# Nanobody variants against an EthD domain-containing protein

The target was a bacterial EthD domain-containing protein.

Target sequence: MSIKTILGYDIVPGVSEEEYEAWLFDVHAPDLLANPHLDKIVFNKVLRPVTQASGGTADVPEGLTFYRIAEMYYADEEAYQRYLAWFDENPLPKDRGPGGRTAFRFYLVTESTTVTR

Starting nanobody, numbered sequentially rather than by an antibody scheme: QVQLQESGGGLVQAGGSLRLSCTTSGFKTSVGVISWFRQAPGEEREFVGAIDGDDGSTYYADSVKGRFTISRDNAKNTFYLQMNSLKTEDTAVYYCAAGHGWFGGYDLPFLYHYWGQGTQVTVSS

Here is the predicted structure of the unmutated complex.
């Protein structure tokens, strides 16, 4: 069964969107993808929550105001565990990572089941 | 193989002191973060404090600031949680945890890849 981690985050105050995006795509994503156990990353910019079936967006809940949701794909649970261990053996310098840039809101490990037409 | 082992838990009267130890093996403490969390029955795991292995900076939850101190003994790969002025609400299982410093932050459990089994601290009135 494939594993997907799903995480939501904001940009730390004092870091501009332009600086964050440049770091994210030029530095952080390549560093993560150097890990052979990570299959891909999808970054989803949150456009808006839907608070009504008719498409209304009034009264956005506080819990739905984060900047992005990212999805990270692993072949299975073993690959996810090897992904974690790989960074123990290949640590990144602290100043290249999300410290001082990313404020994580949630981080979930999920098992994916796909239904298609 | 990374291993973390807590010790030093026990029963102590309110107002008293207790020192917990976390011995690490197989972990690069110079580039990681070592933290303490606690969990009371029926509650979520709560951040207590952390020490950054790179620069030695310490961080504490507001509920323990001024009463708890984290330190390390580099020669023994051992980290300490000194708990002073203990209160009954400090009663919990205390866990040490290790993770990478490059994730940033220190107070969320998902930042830590390795966990000890926990040691019980009970503070009586």
């Amino acid at each position: 069964m494939s594993i997907k981690t799903i995480l939501g985050y904001d940009i730390v105050p004092g870091v501009s969107e332009e600086e964050y995006e440049a770091w994210l795509f030029d530095v952080h994503a390549p560093d993560l993808l150097a890990n052979p156990h990570l299959d891909k990353i999808v970054f989803n910019k949150v456009l808006r929550p839907v608070t009504q079936a008719s498409g209304g967006t009034a009264d956005v809940p506080e819990g739905l105001t984060f900047y992005r949701i990212a999805e990270m794909y692993y072949a299975d649970e073993e690959a996810y565990q090897r992904y974690l261990a790989w960074f123990d053996e290949n640590p990144l310098p602290k100043d290249r990572g999300p410290g001082g840039r990313t404020a994580f809101r949630f981080y979930l490990v999920t098992e994916s089941t796909t239904v298609t037409r | 193989q990374v291993q973390l082992q807590e010790s030093g838990g026990g029963l102590v009267q309110a107002g008293g002191s207790l020192r917990l130890s976390c011995t690490t093996s197989g972990f690069k403490t110079s580039v990681g973060v070592i933290s303490w969390f606690r969990q009371a029955p029926g509650e979520e795991r709560e951040f207590v404090g952390a020490i950054d292995g790179d620069d030695g900076s310490t961080y504490y939850a507001d509920s323990v600031k001024g009463r708890f101190t984290i330190s390390r003994d580099n020669a023994k790969n051992t980290f300490y949680l000194q708990m002073n002025s203990l209160k009954t609400e400090d009663t919990a299982v205390y866990y040490c945890a290790a993770g990478h410093g490059w994730f940033g932050g220190y107070d969320l459990p998902f930042l830590y890849h390795y966990w000890g089994q926990g040691t019980q601290v009970t503070v009586s009135s």

All structures and binding outcomes described here were computed, and none was measured in an experiment.

## CDR2 and CDR3

Round 1 changed D to V at position 55, in the binder's CDR2. The starting design, which served as the first baseline, had no reliable placement on the target, so D55 had no assignable contacts. The variant's engagement with the target likely weakened, and the edit was dropped. The valine variant could not be placed reliably either, leaving no structural explanation.

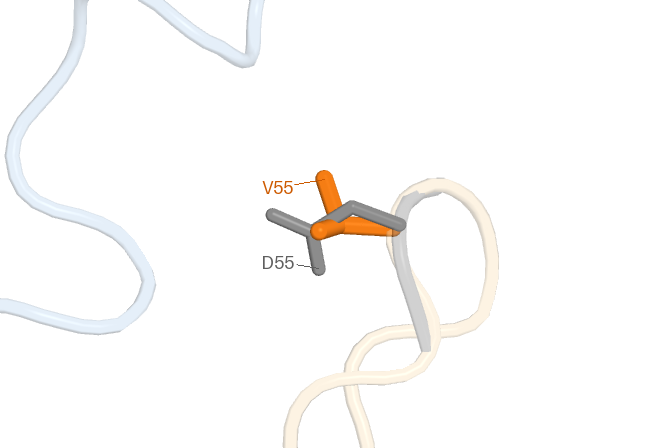
D to V at position 55, with the old binder laid onto the new pose and no target residue near enough to draw; close-ups show old side chains in gray, new ones in orange and target residues in blue. Each close-up shows one of several predicted models, with close polar atoms joined by dashes; a bond that most other predictions lack is treated as absent in the text.

Round 2 changed F to G at position 103 in CDR3, where the partners of the phenylalanine were likewise unknown. In this binder, the edit reduced predicted binding and was set aside. The complex remained uncertain. Glycine removes an aromatic surface and loosens the backbone, but no contacts showed whether either effect mattered.

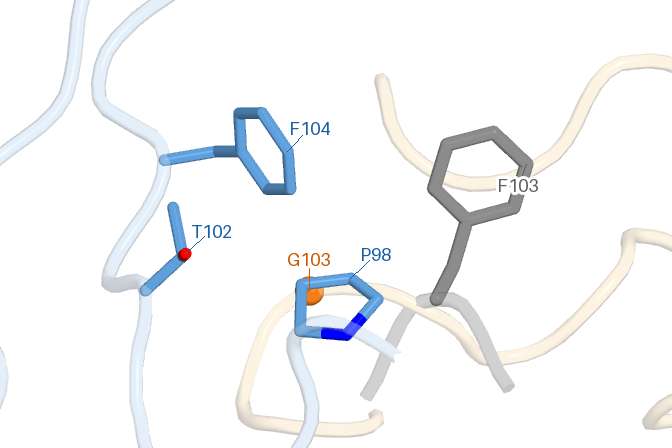
F to G at position 103, with target P98, T102 and F104.

Round 3 combined D to Q at position 55 with L to N at position 108 in CDR3. Neither original residue had a defined partner. The binder bearing both amides was predicted to underperform the baseline, so the starting sequence stayed. With the binding mode still unresolved, the decline could not be traced to a contact or to either edit.

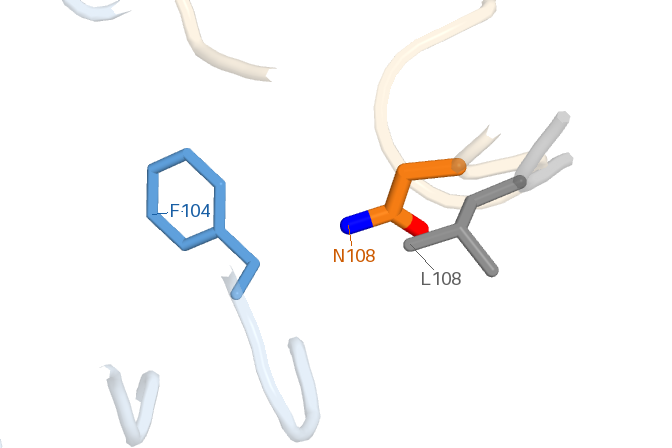
L to N at position 108, with target F104.

## CDR1 and CDR3 near target L84, F87 and D88

Round 4 changed G to Y at position 32 in CDR1. The glycine had no side chain and no established contact. In models of the complex, the variant bound far more favorably than the baseline and replaced it. The binder now took a defined position, with Y32 hydrogen-bonded to D88 on a target helix. A tyrosine hydroxyl is a good donor for a carboxylate, and the rigid ring probably gave it the reach to anchor CDR1 there.

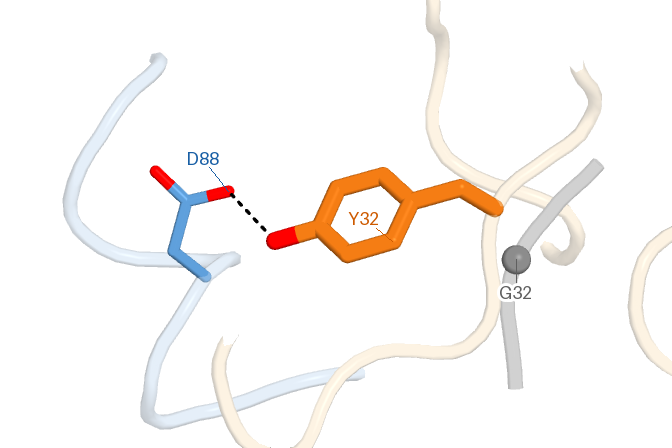
G to Y at position 32, with target D88.

Round 5 changed H to F at position 100 in CDR3, where the histidine had rested against target F87 and D88. The variant's engagement with the target likely strengthened, and F100 joined Y32 in the baseline. The new ring lay against target L84 and F87, a nonpolar patch that plausibly suited phenylalanine better than the more polar histidine. Elsewhere, the backbone of binder K28 gained a hydrogen bond to target D88 and binder L111 met target F104, while binder Y114 lost its hydrogen bond to D88.

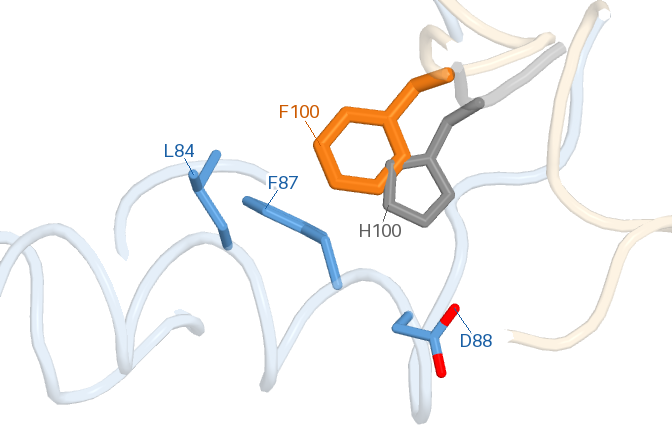
H to F at position 100, with target L84, F87 and D88.

## The target surface from D88 to K94

Round 6 paired K to E at position 28 in CDR1 with D to T at position 55. Binder K28 had bonded to target D88 through its backbone, and D55 had only grazed target K94. In this binder, the pair sharply reduced predicted binding and was discarded. No dependable pose remained. A glutamate near D88 might have been repelled, and threonine removed a negative charge near K94, but the two effects were not separated.

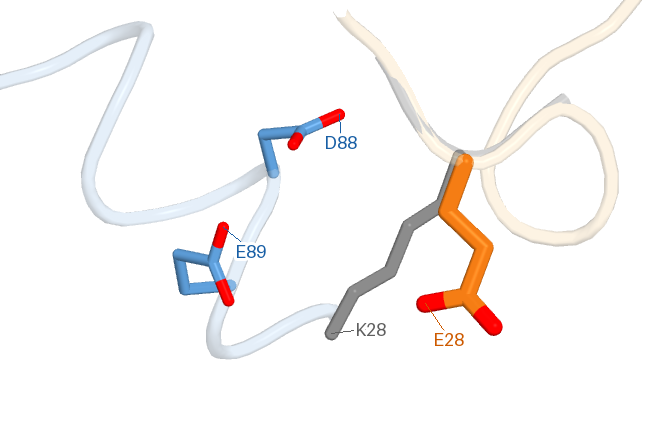
K to E at position 28, laid onto the earlier design's pose, with target D88 and E89.

Round 7 changed D to E at position 52 in CDR2 and W to K at position 102 in CDR3. D52 had formed a salt bridge with target K94, while W102 had nestled against target L32, F87, P91 and L92. The binder bearing these edits fell far short of the baseline in the predictions, and neither edit was kept. It could no longer be positioned with confidence. Lysine was probably a poor match for the nonpolar surface around the tryptophan, and the longer glutamate may also have disturbed the salt bridge despite keeping the charge.

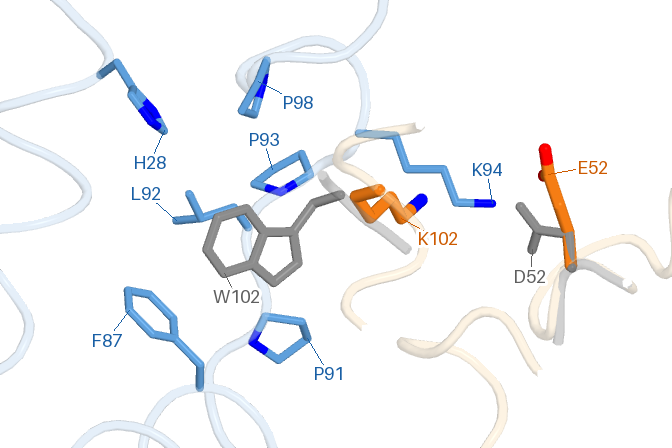
W to K at position 102 and D to E at position 52, laid onto the earlier design's pose, with target residues including F87, P91, L92 and K94.

Round 8 changed V to G at position 31 in CDR1 and G to A at position 101 in CDR3. V31 had leaned on target D88 and P91, and G101 had made only faint contact with target K94. In the modelled complex, this variant bound more favorably than the baseline, and both edits were carried forward.

A101 now sat against K94, whereas G31 just brushed P91. Binder L111 gained contact with target Y107, although the K28 backbone bond to D88 and a salt bridge from binder D54 to K94 were lost. The added methyl may have supported the lysine's hydrocarbon stem while the smaller residue at 31 let the loops settle, but neither edit was tested alone.

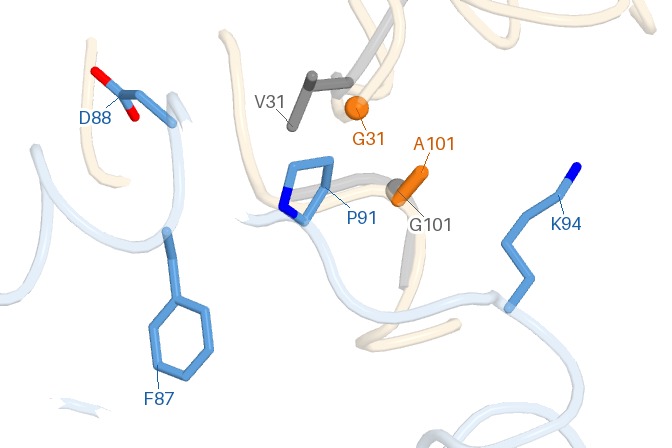
V to G at position 31 and G to A at position 101, with target F87, D88, P91 and K94.

Round 9 changed D to Y at position 55. In the updated baseline, D55 formed a salt bridge with target K94. The variant's engagement with the target likely fell steeply, so the aspartate stayed. The tyrosine variant had no trustworthy pose. Losing the charge pair was a plausible cause, although the bulk of the ring may have contributed.

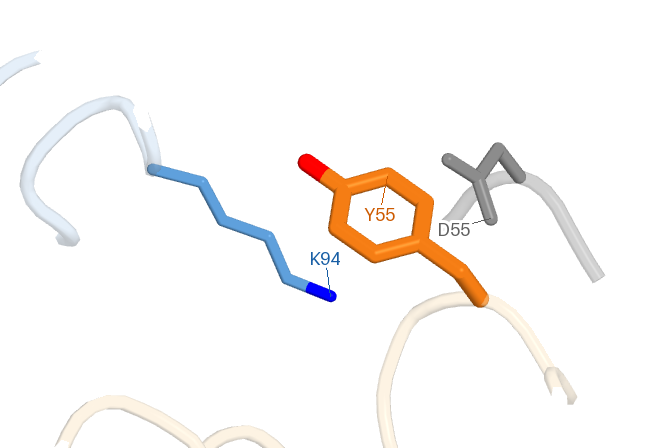
D to Y at position 55, with target K94.

## Aromatic side chains and their neighbors

Round 10 changed F to S at position 103, where the ring had lightly touched target P98, G99, F104 and Y107. In this binder, serine greatly reduced predicted binding and was not retained. The model no longer settled on a clear arrangement. Such light contacts did not readily explain so large a loss. Since glycine had also fared worse here, the ring may have helped to shape CDR3 or to cover the edge of the interface.

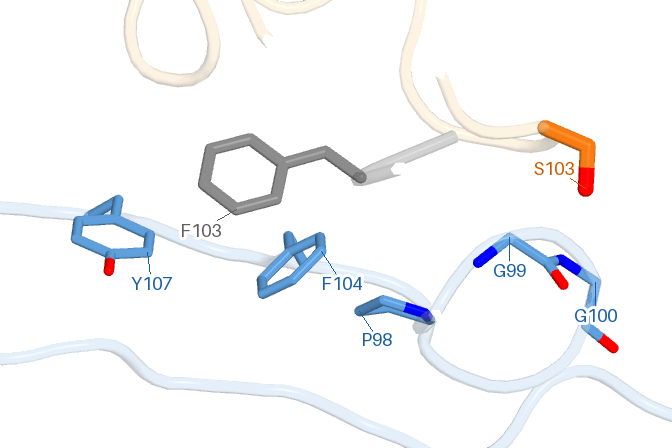
F to S at position 103, laid onto the earlier design's pose, with target P98, G99, G100, F104 and Y107.

Round 11 combined F to Y at position 27 in CDR1 with Y to E at position 114 in CDR3. F27 had skimmed target D88, and Y114 was again hydrogen-bonded to D88 in this baseline. The binder bearing the pair was computed to underperform the baseline by a wide margin, and both edits were dropped.

Neither new residue held a consistent target contact. Binder F100 now touched D88 and binder H113 hydrogen-bonded to it, while L111 lost its packing against target F104 and Y107. Replacing a hydrogen-bond donor with an acid beside D88 was a likely liability, though a cost at position 27 could not be excluded.

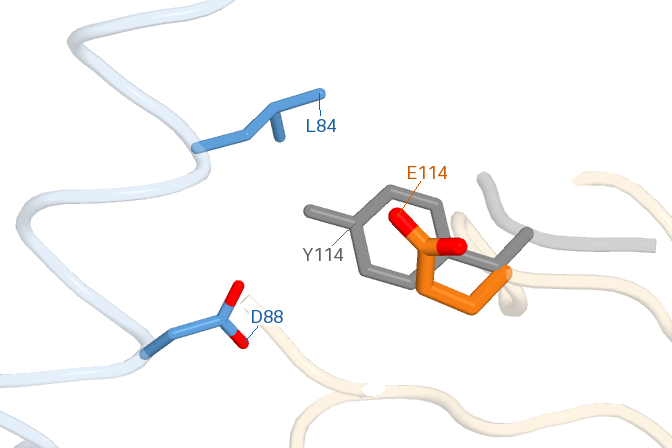
Y to E at position 114, with target L84 and D88.

Round 12 changed W to L at position 102. The tryptophan had spanned target H28, L32, F87, P91, L92 and P98, and its backbone had hydrogen-bonded to that of target G99. In models of the complex, the leucine variant bound far less favorably than the baseline, which stood. No reliable contacts could be assigned to it. Hydrophobic character alone was apparently insufficient, probably because leucine lacks the broad, flat face of an indole.

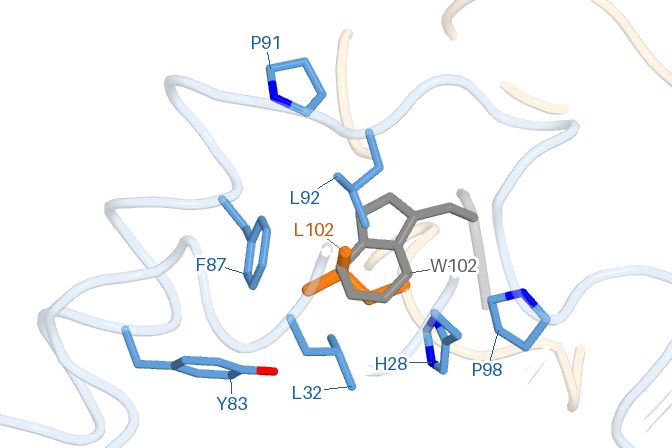
W to L at position 102, with target residues including H28, L32, F87, P91, L92 and P98.

Round 13 changed G to L at position 31 and A to N at position 101. G31 had been in marginal contact with target P91, and A101 had rested on target K94. The variant's engagement with the target likely stayed about the same, and the baseline was left unchanged.

L31 packed against D88 and P91, and N101 kept the contact with K94. Binder K28 regained its backbone bond to D88 and also packed against it, and binder D54 touched K94. In exchange, W102 lost target P91 and L111 lost target Y107. These gains and losses may have cancelled out, suggesting some tolerance at the two positions.

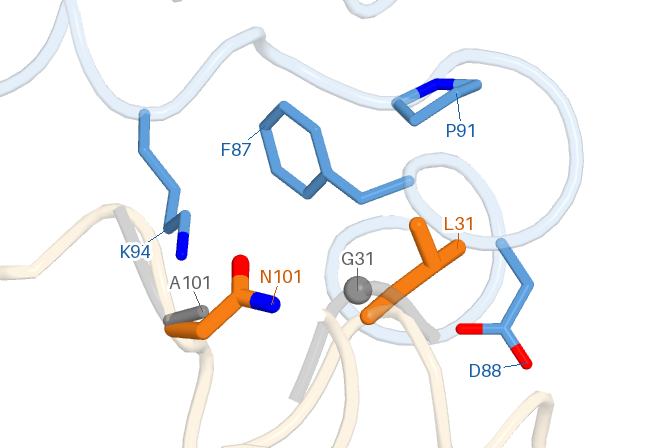
G to L at position 31 and A to N at position 101, with target F87, D88, P91 and K94.

Round 14 changed W to F at position 102, whose indole had linked the target's helical H28, L32 and F87 with its loop residues P91, L92 and P98. In this binder, the edit strongly reduced predicted binding, and tryptophan was retained.

F102 kept the backbone bond to target G99 and lay against L92, G97 and P98, but it no longer reached H28, L32, F87 or P91. Binder F103 gained packing against target F104. The smaller ring thus held part of the loop while losing the helices, which suggested that the size of the indole mattered and that aromaticity was not enough.

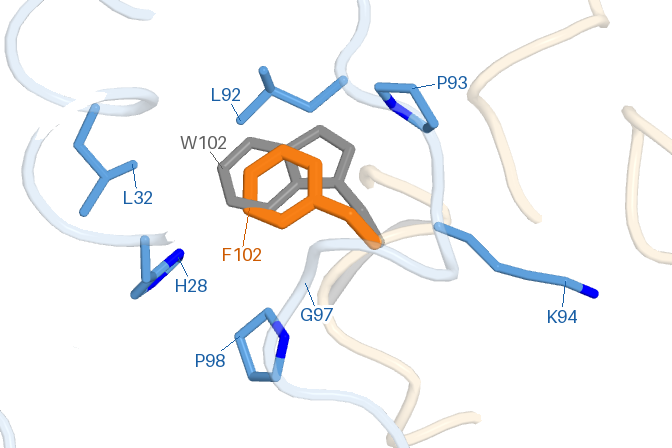
W to F at position 102, with target residues including H28, L32, L92, G97 and P98.

## The target strand, L84 and the K94 region

Round 15 changed F to M at position 110 and H to V at position 113, both in CDR3. F110 had lain along the target strand at F104, R105, F106 and Y107, and H113 had touched target L84. The binder bearing these edits was predicted to perform far below the baseline and was set aside. M110 and V113 touched the same residues as their predecessors, so the contacts did not explain the loss. Flexible methionine may have fitted the aromatic-rich strand less well, but valine could also have been responsible.

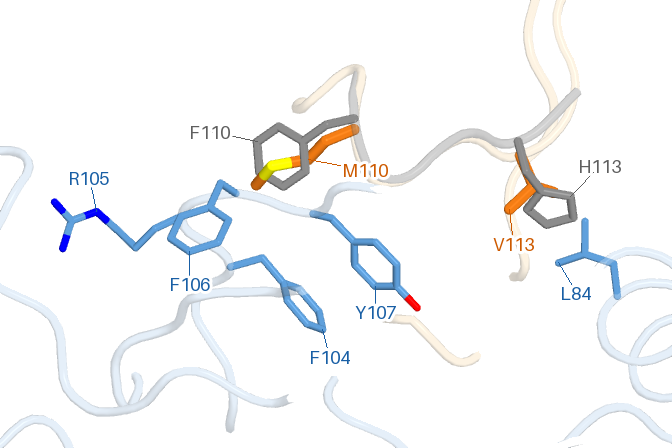
F to M at position 110 and H to V at position 113, with target L84, F104, R105, F106 and Y107.

Round 16 paired A to D at position 101 with H to I at position 113. The original residues had rested against target K94 and L84, respectively. In the computed complex, the variant bound much less favorably than the baseline, and neither edit was adopted. Its placement was uncertain. Although an acid near K94 might seem complementary, binder D52 and D55 already paired with that lysine, and another carboxylate may have crowded like charges together. Alternatively, position 113 may have been ill suited to a beta-branched residue, a feature shared with the previous round.

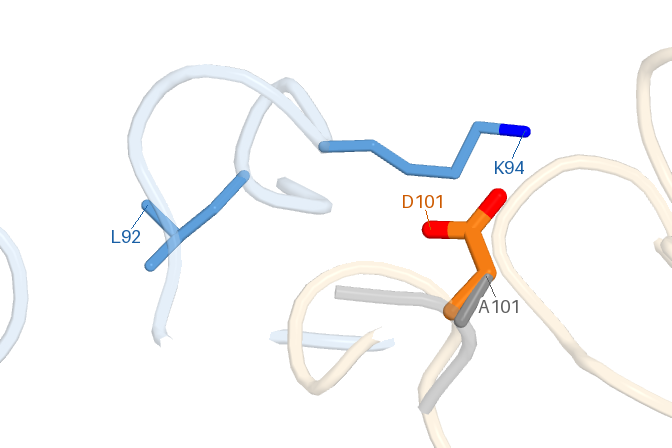
A to D at position 101, laid onto the earlier design's pose, with target L92 and K94.

Round 17 changed D to W at position 55 and W to V at position 102. D55 had been salt-bridged to target K94, and W102 had covered the surface between the target's helices and loop while bonding to the G99 backbone. The variant's engagement with the target likely dropped sharply, and the baseline held. No credible pose emerged. The edits removed both a charge partner and a large packing surface, and the earlier single edits at these positions suggested that either loss could have been costly.

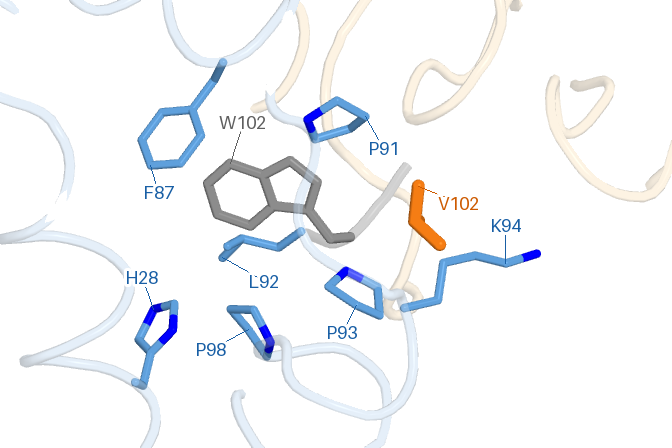
W to V at position 102, laid onto the earlier design's pose, with target residues including H28, F87, P91, L92 and P98.

## The whole interface

The best design overall was the baseline set in round 8. It carried V to G at position 31, G to Y at position 32, H to F at position 100 and G to A at position 101. Its predicted binding was far better than that of the start, and its interface was modelled with confidence.

Final sequence: QVQLQESGGGLVQAGGSLRLSCTTSGFKTSGYVISWFRQAPGEEREFVGAIDGDDGSTYYADSVKGRFTISRDNAKNTFYLQMNSLKTEDTAVYYCAAGFAWFGGYDLPFLYHYWGQGTQVTVSS

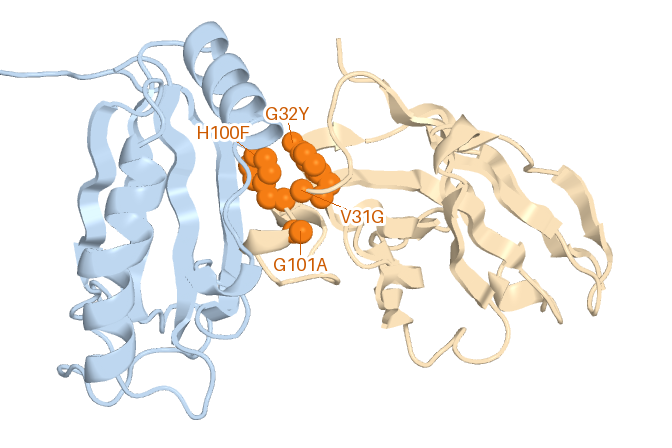
The whole final complex, with the target in pale blue, the binder in pale orange and the side chains that differ from the start as orange spheres.

The predictions favored a binder that met this target's nonpolar surfaces with aromatic CDR3 residues. Tryptophan at position 102 bridged the target's helices and its proline-rich loop, and phenylalanine at position 100 suited target L84 and F87. Phenylalanine was also preferred at position 103 despite its light contacts. Binder F110 and L111 covered the strand from target F104 to Y107, and binder H113 rested on L84, although their individual contributions were not isolated.

Around this packing, the models favored complementary partners for two charged target residues. D88 accepted hydrogen bonds from tyrosines at binder positions 32 and 114, with the clearer evidence for position 32. K94 paired with aspartates at positions 52 and 55 and lay against a small, neutral residue at position 101. Positions 31 and 101 allowed some latitude, since leucine with asparagine did about as well as glycine with alanine.

The predictions argued most directly against shrinking binder W102 or F103 and against replacing D55 with an uncharged residue. On the weaker evidence of paired edits, they also disfavored acids at positions 28 and 114 near target D88, an extra acid at position 101, a longer acid at position 52, and nonaromatic replacements at positions 110 and 113.